Target, a response regulatory domain-containing protein from Pseudobdellovibrionaceae: MVRYIIADDAPFIHEIIKNVMPEGMFEHVGSAYNGLEAIDLVKRTLPDVVFLDFVMPAKSGVEAITEMKQIWPDLKIIGVSTVDNTGIIQMAMRNGMNTFLEKPFTKDTLFEALATVGYVVNSHQKMKESV

Starting antibody Fv: VH: EVQLVQSGPELKKPGASVKVSCKASGYTFTFSFINWVRQAPGQGLEWMGWILVLTGKPTYADDFKGRFVFSLDTSVSTAYLQISSLKAEDTAVYYCERVDNGDNWGQGTLVTVSS VL: DIQVTQSPSSLSASVGDRVTITCITSTDENYSMNWYQQKPGKVPKLLISGASYLQPGVPSRFSGSGSGTDFTLTISSLQPEDVATYYCLQSGEYSSTFGQGTKVEIK

Predicted structure:
């Protein structure tokens, strides 16, 4: 089971991601709603993957990435953001973010982001389309 | 293994154009940034700008707006730098650099502009 | 327009000396500081990202510190293989800017 957390201040984003993630392969192990909670959650759960909204405020988000990687170097960080913030996305990547997922996202783009960090989703294991 | 392999050295006359290629392998090209960096002989590093592969949207440093064009061919995982109306001061090594948590540089392409 | 001032422009030190290189930025907003090493005839190599995160495979004698506008790269005990030019890079929201470089030599 690949263990993941979601760190985003918009509760609806947490529900969208949980509804898309394949339950046979992935386990949701926590949610955080700000950068400090996210760092603490990484420390407590040592997850394989975090979905991180790093845009608010950009400097704090980048510092959180660096700190998470220092706590848990094996962590895969998928930034969830719009691409109109290209400089911020690049800055985050220089500081340890592994890839990003453009908002708004689809099941297919989410699975492509997971594959980029090493977790290939088998097509016959698709989640229910209830979202 | 991540690699960025650049095209070979170029010798050009003032007023000509050049297109430097940067072929990426060993990673998912779509979710990456390619930076372009210039180093004139005996000088420091100079950031030129970047392109986000996903969107093809370039960002240029102020001194590189105009004659310098970043582009992509995603079908062959390749980024390009095109320089038009070449001047002698464009003589430099041009690097492509992939941004991730383990930084990667192409080997550099020497462009020499000489009459 | 973010400006980055790197100092010194060059230095000469003995093997085993502590070496300090400084970058000062014109603003403390929306950027991160990275440090690169470039040996003669070689491509640049990332040593430190996020001001203080040492890259895998980089010797532990390299460290980075600082926040706000003042950042420092330290080599705790200079070695012969550390002869290089060092650059900071301010990676910002709208642009990136290299420092002018610091050439490090052995006496």
């Amino acid at each position: 089971m690949v263990r993941y957390i979601i760190a985003d201040d918009a509760p609806f984003i947490h529900e969208i991601i949980k509804n898309v993630m394949p339950e046979g392969m992935f386990e949701h192990v926590g949610s955080a709603y700000n950068g400090l909670e996210a760092i603490d959650l990484v420390k407590r759960t040592l997850p394989d993957v975090v979905f991180l909204d790093f845009v608010m405020p950009a400097k704090s988000g980048v510092e959180a990435i660096t700190e998470m990687k220092q706590i848990w170097p094996d962590l895969k960080i998928i930034g969830v953001s719009t691409v109109d913030n290209t400089g911020i996305i690049q800055m985050a990547m220089r500081n340890g973010m592994n890839t990003f997922l453009e908002k708004p996202f689809t099941k297919d783009t989410l699975f492509e982001a997971l594959a980029t960090v090493g977790y290939v989703v088998n097509s016959h294991q698709k989640m229910k389309e209830s979202v | 293994e991540v690699q960025l392999v650049q095209s070979g050295p170029e010798l050009k006359k003032p007023g000509a154009s050049v297109k430097v290629s940067c072929k990426a392998s060993g990673y998912t090209f779509t979710f990456s940034f390619i930076n372009w960096v210039r180093q004139a002989p005996g000088q420091g590093l100079e950031w030129m700008g970047w392109i986000l592969v996903l969107t093809g949207k370039p960002t240029y440093a102020d001194d590189f707006k105009g004659r310098f064009v970043f582009s992509l061919d995603t079908s062959v995982s390749t980024a390009y730098l095109q320089i038009s109306s070449l001047k002698a001061e464009d003589t430099a090594v041009y690097y492509c650099e992939r941004v991730d948590n383990g930084d990667n540089w192409g080997q550099g392409t020497l462009v020499t502009v000489s009459s | 327009d973010i400006q980055v001032t790197q100092s010194p422009s060059s230095l000469s030190a003995s093997v085993g000396d502590r070496v300090t290189i400084t970058c000062i930025t014109s603003t403390d907003e929306n950027y991160s500081m990275n440090w690169y090493q470039q040996k003669p005839g070689k491509v640049p190599k990332l040593l430190i990202s996020g001001a203080s995160y040492l890259q895998p495979g980089v010797p532990s004698r390299f460290s980075g510190s600082g926040s706000g506008t003042d950042f420092t790269l330290t080599i705790s005990s200079l070695q012969p293989e550390d002869v290089a030019t060092y650059y900071c890079l301010q990676s910002g929201e709208y642009s990136s800017t290299f420092g002018q470089g610091t050439k490090v030599e052995i006496k």

The site centred on the target's helical stretch from Thr86 to Asn95, flanked by strand residues Phe100 and Glu102 and by neighbouring helices. Binder residues are marked VH or VL and numbered sequentially along each chain; unmarked residues are the target's. All structures and binding effects here, however plausible, were computed rather than measured.

## Round 1: VH F31L

VH Phe31, in CDR-H1, lay against Phe100 and Glu112. The F31L form was predicted to grip the target less tightly. Leucine only grazed Phe100 and its surroundings, suggesting that the broad ring covered this surface better.

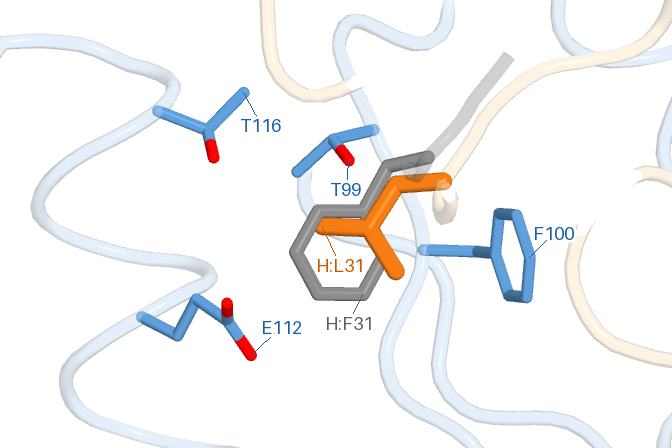
VH F31L near Phe100 and Glu112, with the old side chain gray, the new one orange and target residues blue. Throughout, dashed lines are the polar contacts of just the one model drawn; the text goes by what most predictions agree on, which may be fewer bonds.

## Round 2: VL S32V/S52T

VL Ser32 touched Met91 and hydrogen-bonded to Asn95, while VL Ser52 skimmed Gln70. The computed outcome was essentially no change in binding. Valine gave up the hydrogen bond but reached Val62, perhaps an even trade, and threonine remained peripheral.

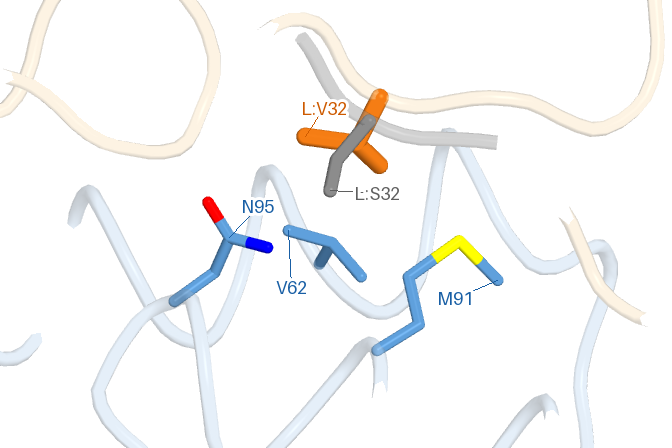
VL S32V beside Val62, Met91 and Asn95.

## Round 3: VH T28N

VH Thr28, in CDR-H1, made only glancing contact with Thr116. T28N was predicted to make a binder superior to the starting design. Asparagine hydrogen-bonded to Thr116, probably because its amide reached farther than the threonine hydroxyl. The edit was carried forward.

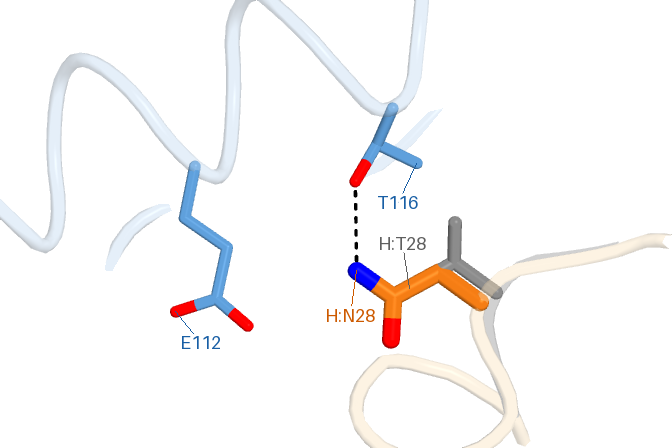
VH T28N near Glu112 and Thr116.

## Round 4: VL G92N/E93L

In CDR-L3, VL Gly92 brushed Gly87 and Met91, while VL Glu93 hydrogen-bonded to Asn85 and rested on Ile88. The predicted effect on binding was strongly negative. Leucine kept Ile88 but lost Asn85, and asparagine merely grazed Met91. Either the missing hydrogen bond or the loss of glycine's flexibility could have been responsible.

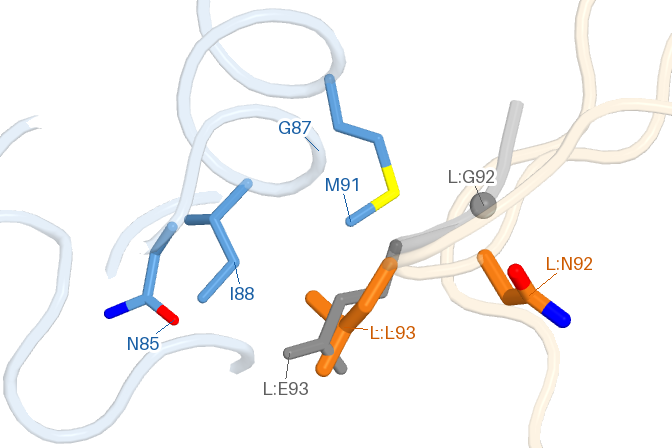
VL G92N/E93L with Asn85, Gly87, Ile88 and Met91.

## Round 5: VH W50L

VH Trp50, in CDR-H2, hydrogen-bonded to Thr86 and covered Gly87 and Gln90. The W50L form gripped the target far less tightly in the prediction. Leucine retained only Gln90, and VH Phe31 lost contact with Phe100. The wide indole probably mattered because it could lie against the helix where glycine left room.

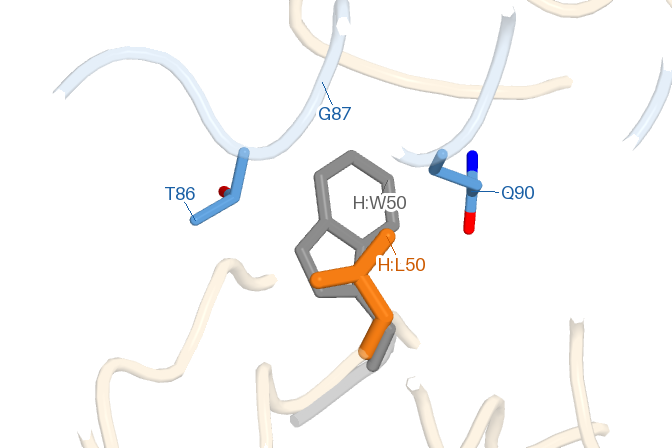
VH W50L facing Thr86, Gly87 and Gln90.

## Round 6: VL G50P

VL Gly50, in CDR-L2, lay lightly against Thr66 and Asn95. Modelled binding came out about the same. Proline fitted more closely against both, but VL Tyr53 lost contact with Lys69, which may have offset the gain.

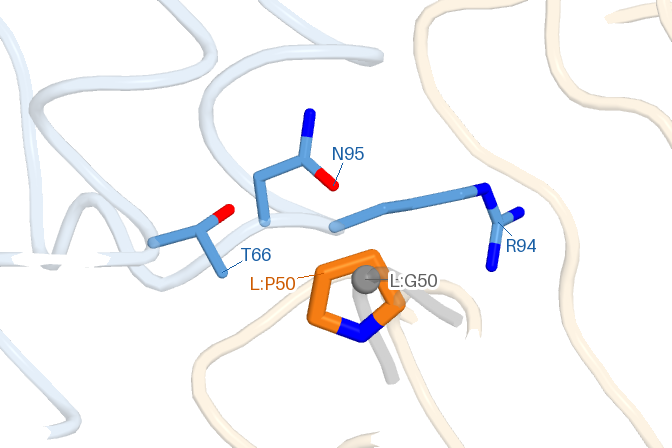
VL G50P near Thr66, Arg94 and Asn95.

## Round 7: VL L89M

VL Leu89, in CDR-L3, leaned on Arg94. L89M was expected to leave the binder on par with the best design so far. Methionine kept the contact, suggesting that either nonpolar side chain could support the arginine.

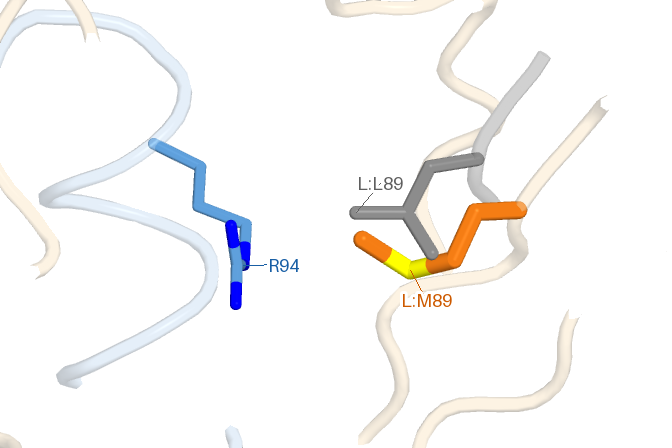
VL L89M beside Arg94.

## Round 8: VH L54P/VL S49K

VH Leu54, in CDR-H2, contacted Phe100, and framework residue VL Ser49 just reached Arg94. The computed effect on binding was sharply negative. No reliable bound arrangement emerged. Proline might have distorted its loop, or lysine might have been repelled by Arg94, but the edits were not tested separately.

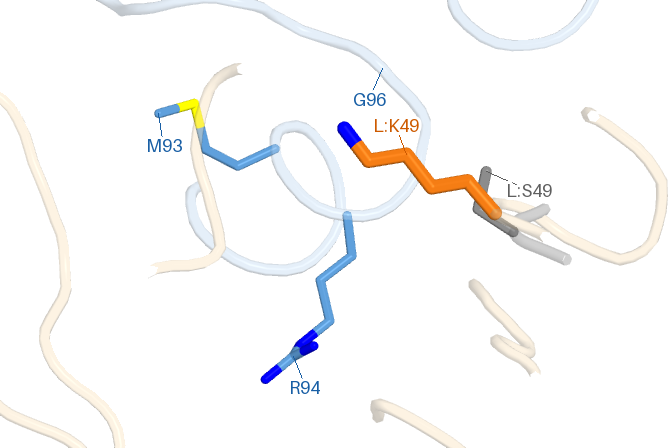
VL S49K near Met93, Arg94 and Gly96.

## Round 9: VH F33Y

VH Phe33, in CDR-H1, nestled among Thr86, Ile89, Gln90 and Met93. The F33Y form was predicted to hold the target much less tightly. The complex could not be modelled with confidence. Possibly this snug, partly nonpolar space had no room or partner for an added hydroxyl.

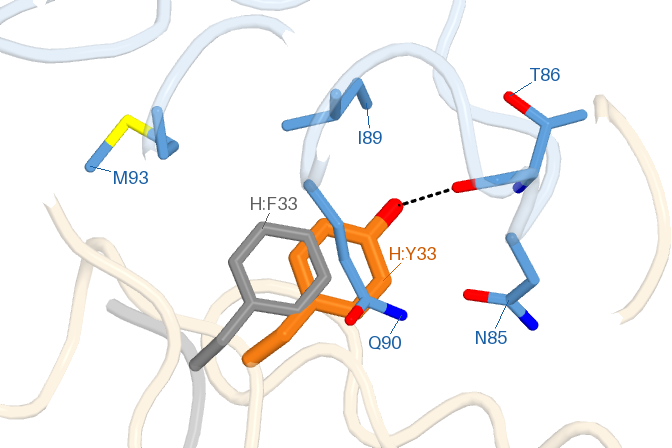
VH F33Y among Thr86, Ile89, Gln90 and Met93.

## Round 10: VH F33V

Valine replaced the same VH Phe33, whose ring spanned Thr86 to Met93. The predicted outcome was little or no change. Valine kept Thr86 and Gln90 but left Ile89 and Met93. VH Trp50 still touched Thr86 without its hydrogen bond, and VL Asn34 and VL Leu46 met Arg94, perhaps compensating. The position apparently tolerated a smaller group better than a longer, more polar one.

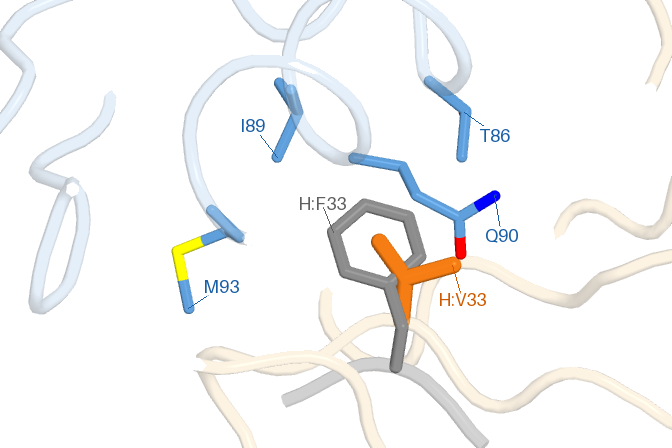
VH F33V with Thr86, Ile89, Gln90 and Met93.

## Round 11: VH L54Y

VH Leu54 rested on Phe100 in the target's strand. In predicted binding, L54Y made the binder superior to the best design so far. Tyrosine lay across Val83, Phe100 and Glu102 and hydrogen-bonded to the glutamate. Its ring and hydroxyl seemed well matched to a nonpolar patch with an acidic edge. The edit was kept alongside VH T28N.

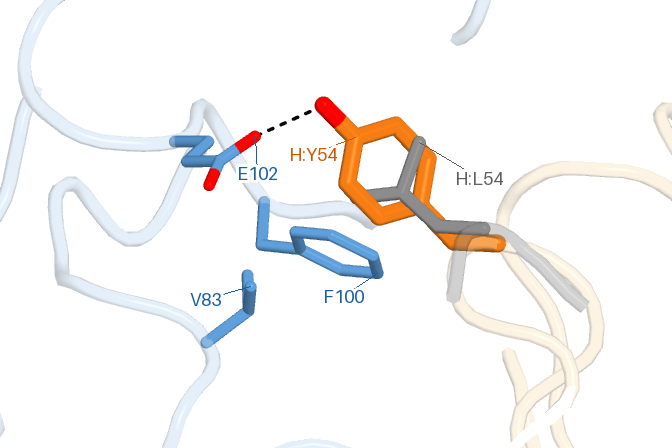
VH L54Y beside Val83, Phe100 and Glu102.

## Round 12: VH V99L/VL L89I

VH Val99, in CDR-H3, sat against Gln90 and Arg94, and VL Leu89 now only brushed Arg94. The modelled effect on binding was strongly negative. The new leucine lost Gln90, while isoleucine still grazed Arg94. Altered branching may have spoiled the fit around the arginine, though neither edit could be singled out.

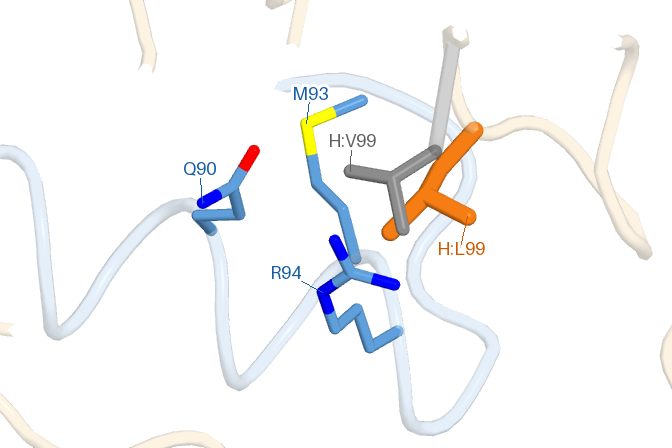
VH V99L near Gln90, Met93 and Arg94.

## Round 13: VL G50L

At this stage, the backbone of VL Gly50 hydrogen-bonded to Asn95. The G50L form had a weaker predicted grip. Leucine contacted Val62 and Glu63 instead, and VL Ser49 took up a hydrogen bond to Asn95. Since compact proline had been tolerated, the longer side chain probably forced a less favorable fit.

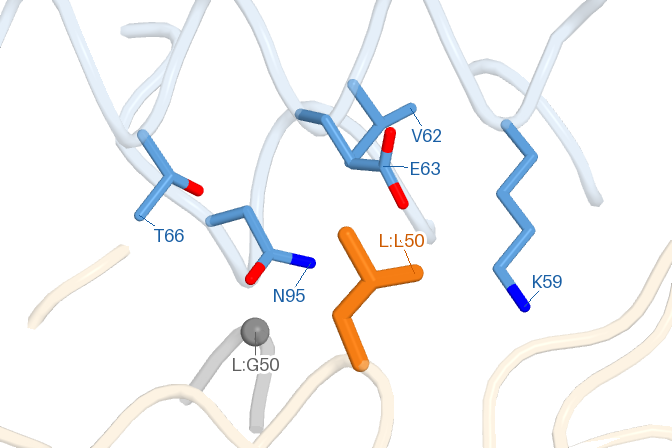
VL G50L near Val62, Glu63, Thr66 and Asn95.

## Round 14: VL N30L

VL Asn30, in CDR-L1, skimmed Lys59. The computed outcome for binding was no appreciable change. Leucine settled against Ala58, Lys59, Val62 and Met91, and the contacts did not explain why this extra packing brought no benefit.

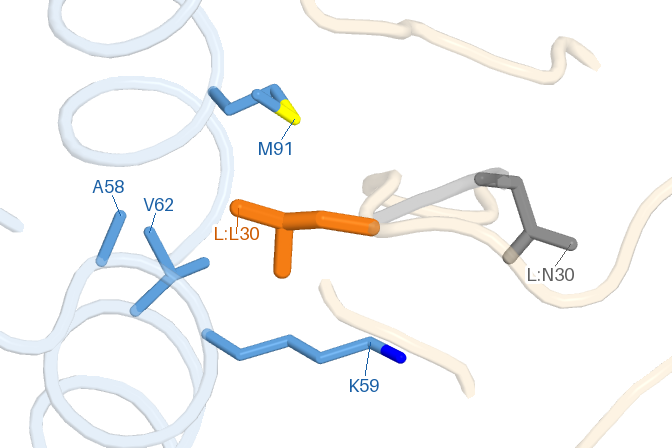
VL N30L with Ala58, Lys59, Val62 and Met91.

## Round 15: VH Y54R

VH Tyr54 covered Val83 and Phe100 and hydrogen-bonded to Glu102. Y54R was predicted to make the binder far inferior to the best design so far. Arginine formed a salt bridge with Glu102 but abandoned the nonpolar patch. Charge pairing, which competes with water, apparently could not replace the ring's packing.

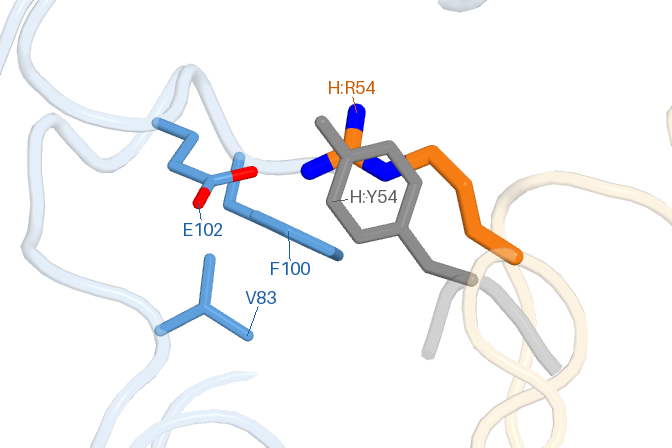
VH Y54R near Val83, Phe100 and Glu102.

## Round 16: VH D100N

VH Asp100, in CDR-H3, touched Met93. The expected effect of D100N on binding was neutral. Asparagine only grazed Met93, Met97 and Asn98, so the negative charge seemed to have contributed little.

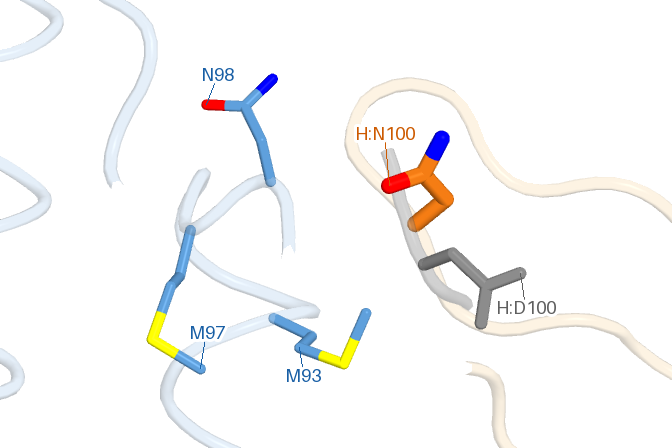
VH D100N near Met93, Met97 and Asn98.

## Round 17: VH D100G/VL Y53R

VH Asp100 again touched Met93, while VL Tyr53, in CDR-L2, lay on Lys69 and Gln70. The D100G/Y53R form was predicted to grip the target more tightly. Arginine kept those contacts and hydrogen-bonded to the backbone of Asn95, and the VL Ser52 backbone gained a hydrogen bond to Gln70. Glycine made only light contact, and VH Val99 lost Gln90. Arginine's reach or glycine's flexibility may have helped, but neither was isolated. Both edits were kept.

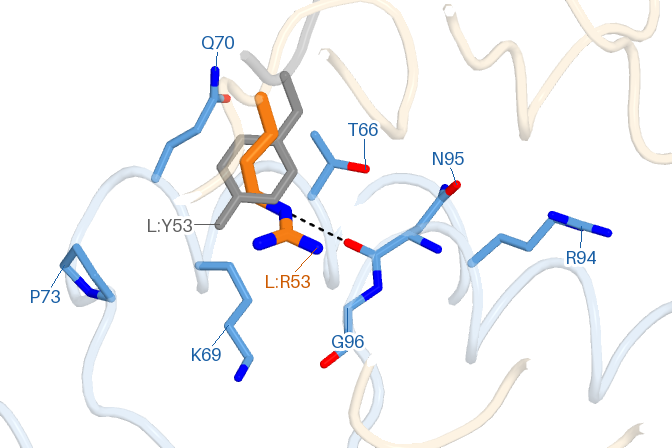
VL Y53R near Lys69, Gln70 and Asn95.

## The resulting design

The best design overall combined VH T28N/L54Y/D100G with VL Y53R. Its interface was modelled with confidence, and its predicted binding was far better than at the start.

Final sequences: VH: EVQLVQSGPELKKPGASVKVSCKASGYNFTFSFINWVRQAPGQGLEWMGWILVYTGKPTYADDFKGRFVFSLDTSVSTAYLQISSLKAEDTAVYYCERVGNGDNWGQGTLVTVSS VL: DIQVTQSPSSLSASVGDRVTITCITSTDENYSMNWYQQKPGKVPKLLISGASRLQPGVPSRFSGSGSGTDFTLTISSLQPEDVATYYCLQSGEYSSTFGQGTKVEIK

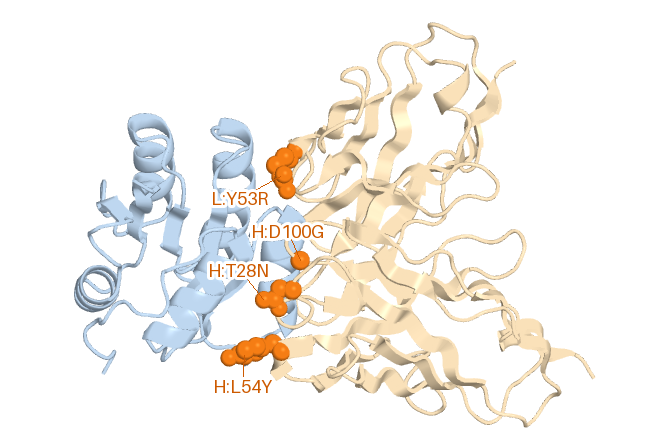
The final complex, with the target pale blue, the binder pale orange and side chains that differ from the start as orange spheres.

## What this target wants

The predictions favored aromatic rings over broad surfaces: tryptophan at VH 50 against Gly87 and Gln90, phenylalanine at VH 31 against Phe100, and tyrosine at VH 54 bridging Val83, Phe100 and Glu102. VH 33 accepted nonpolar phenylalanine or valine.

Polar contacts were favored around this core, with asparagine at VH 28 reaching Thr116 and, in combination with glycine at VH 100, arginine at VL 53 reaching the Asn95 backbone. In the final model, Arg94 was held by salt bridges from VH Glu97 and VH Asp103 and a hydrogen bond from VL Tyr36, although these residues were never varied.

The predictions argued against leucine at VH 31, VH 50 or VL 50, tyrosine at VH 33, and arginine at VH 54. They also disfavored the paired edits VL G92N/E93L, VH L54P/VL S49K and VH V99L/VL L89I. Extra nonpolar contact near Val62 brought no predicted gain, whereas adding a hydrogen bond while preserving existing packing was the most promising pattern.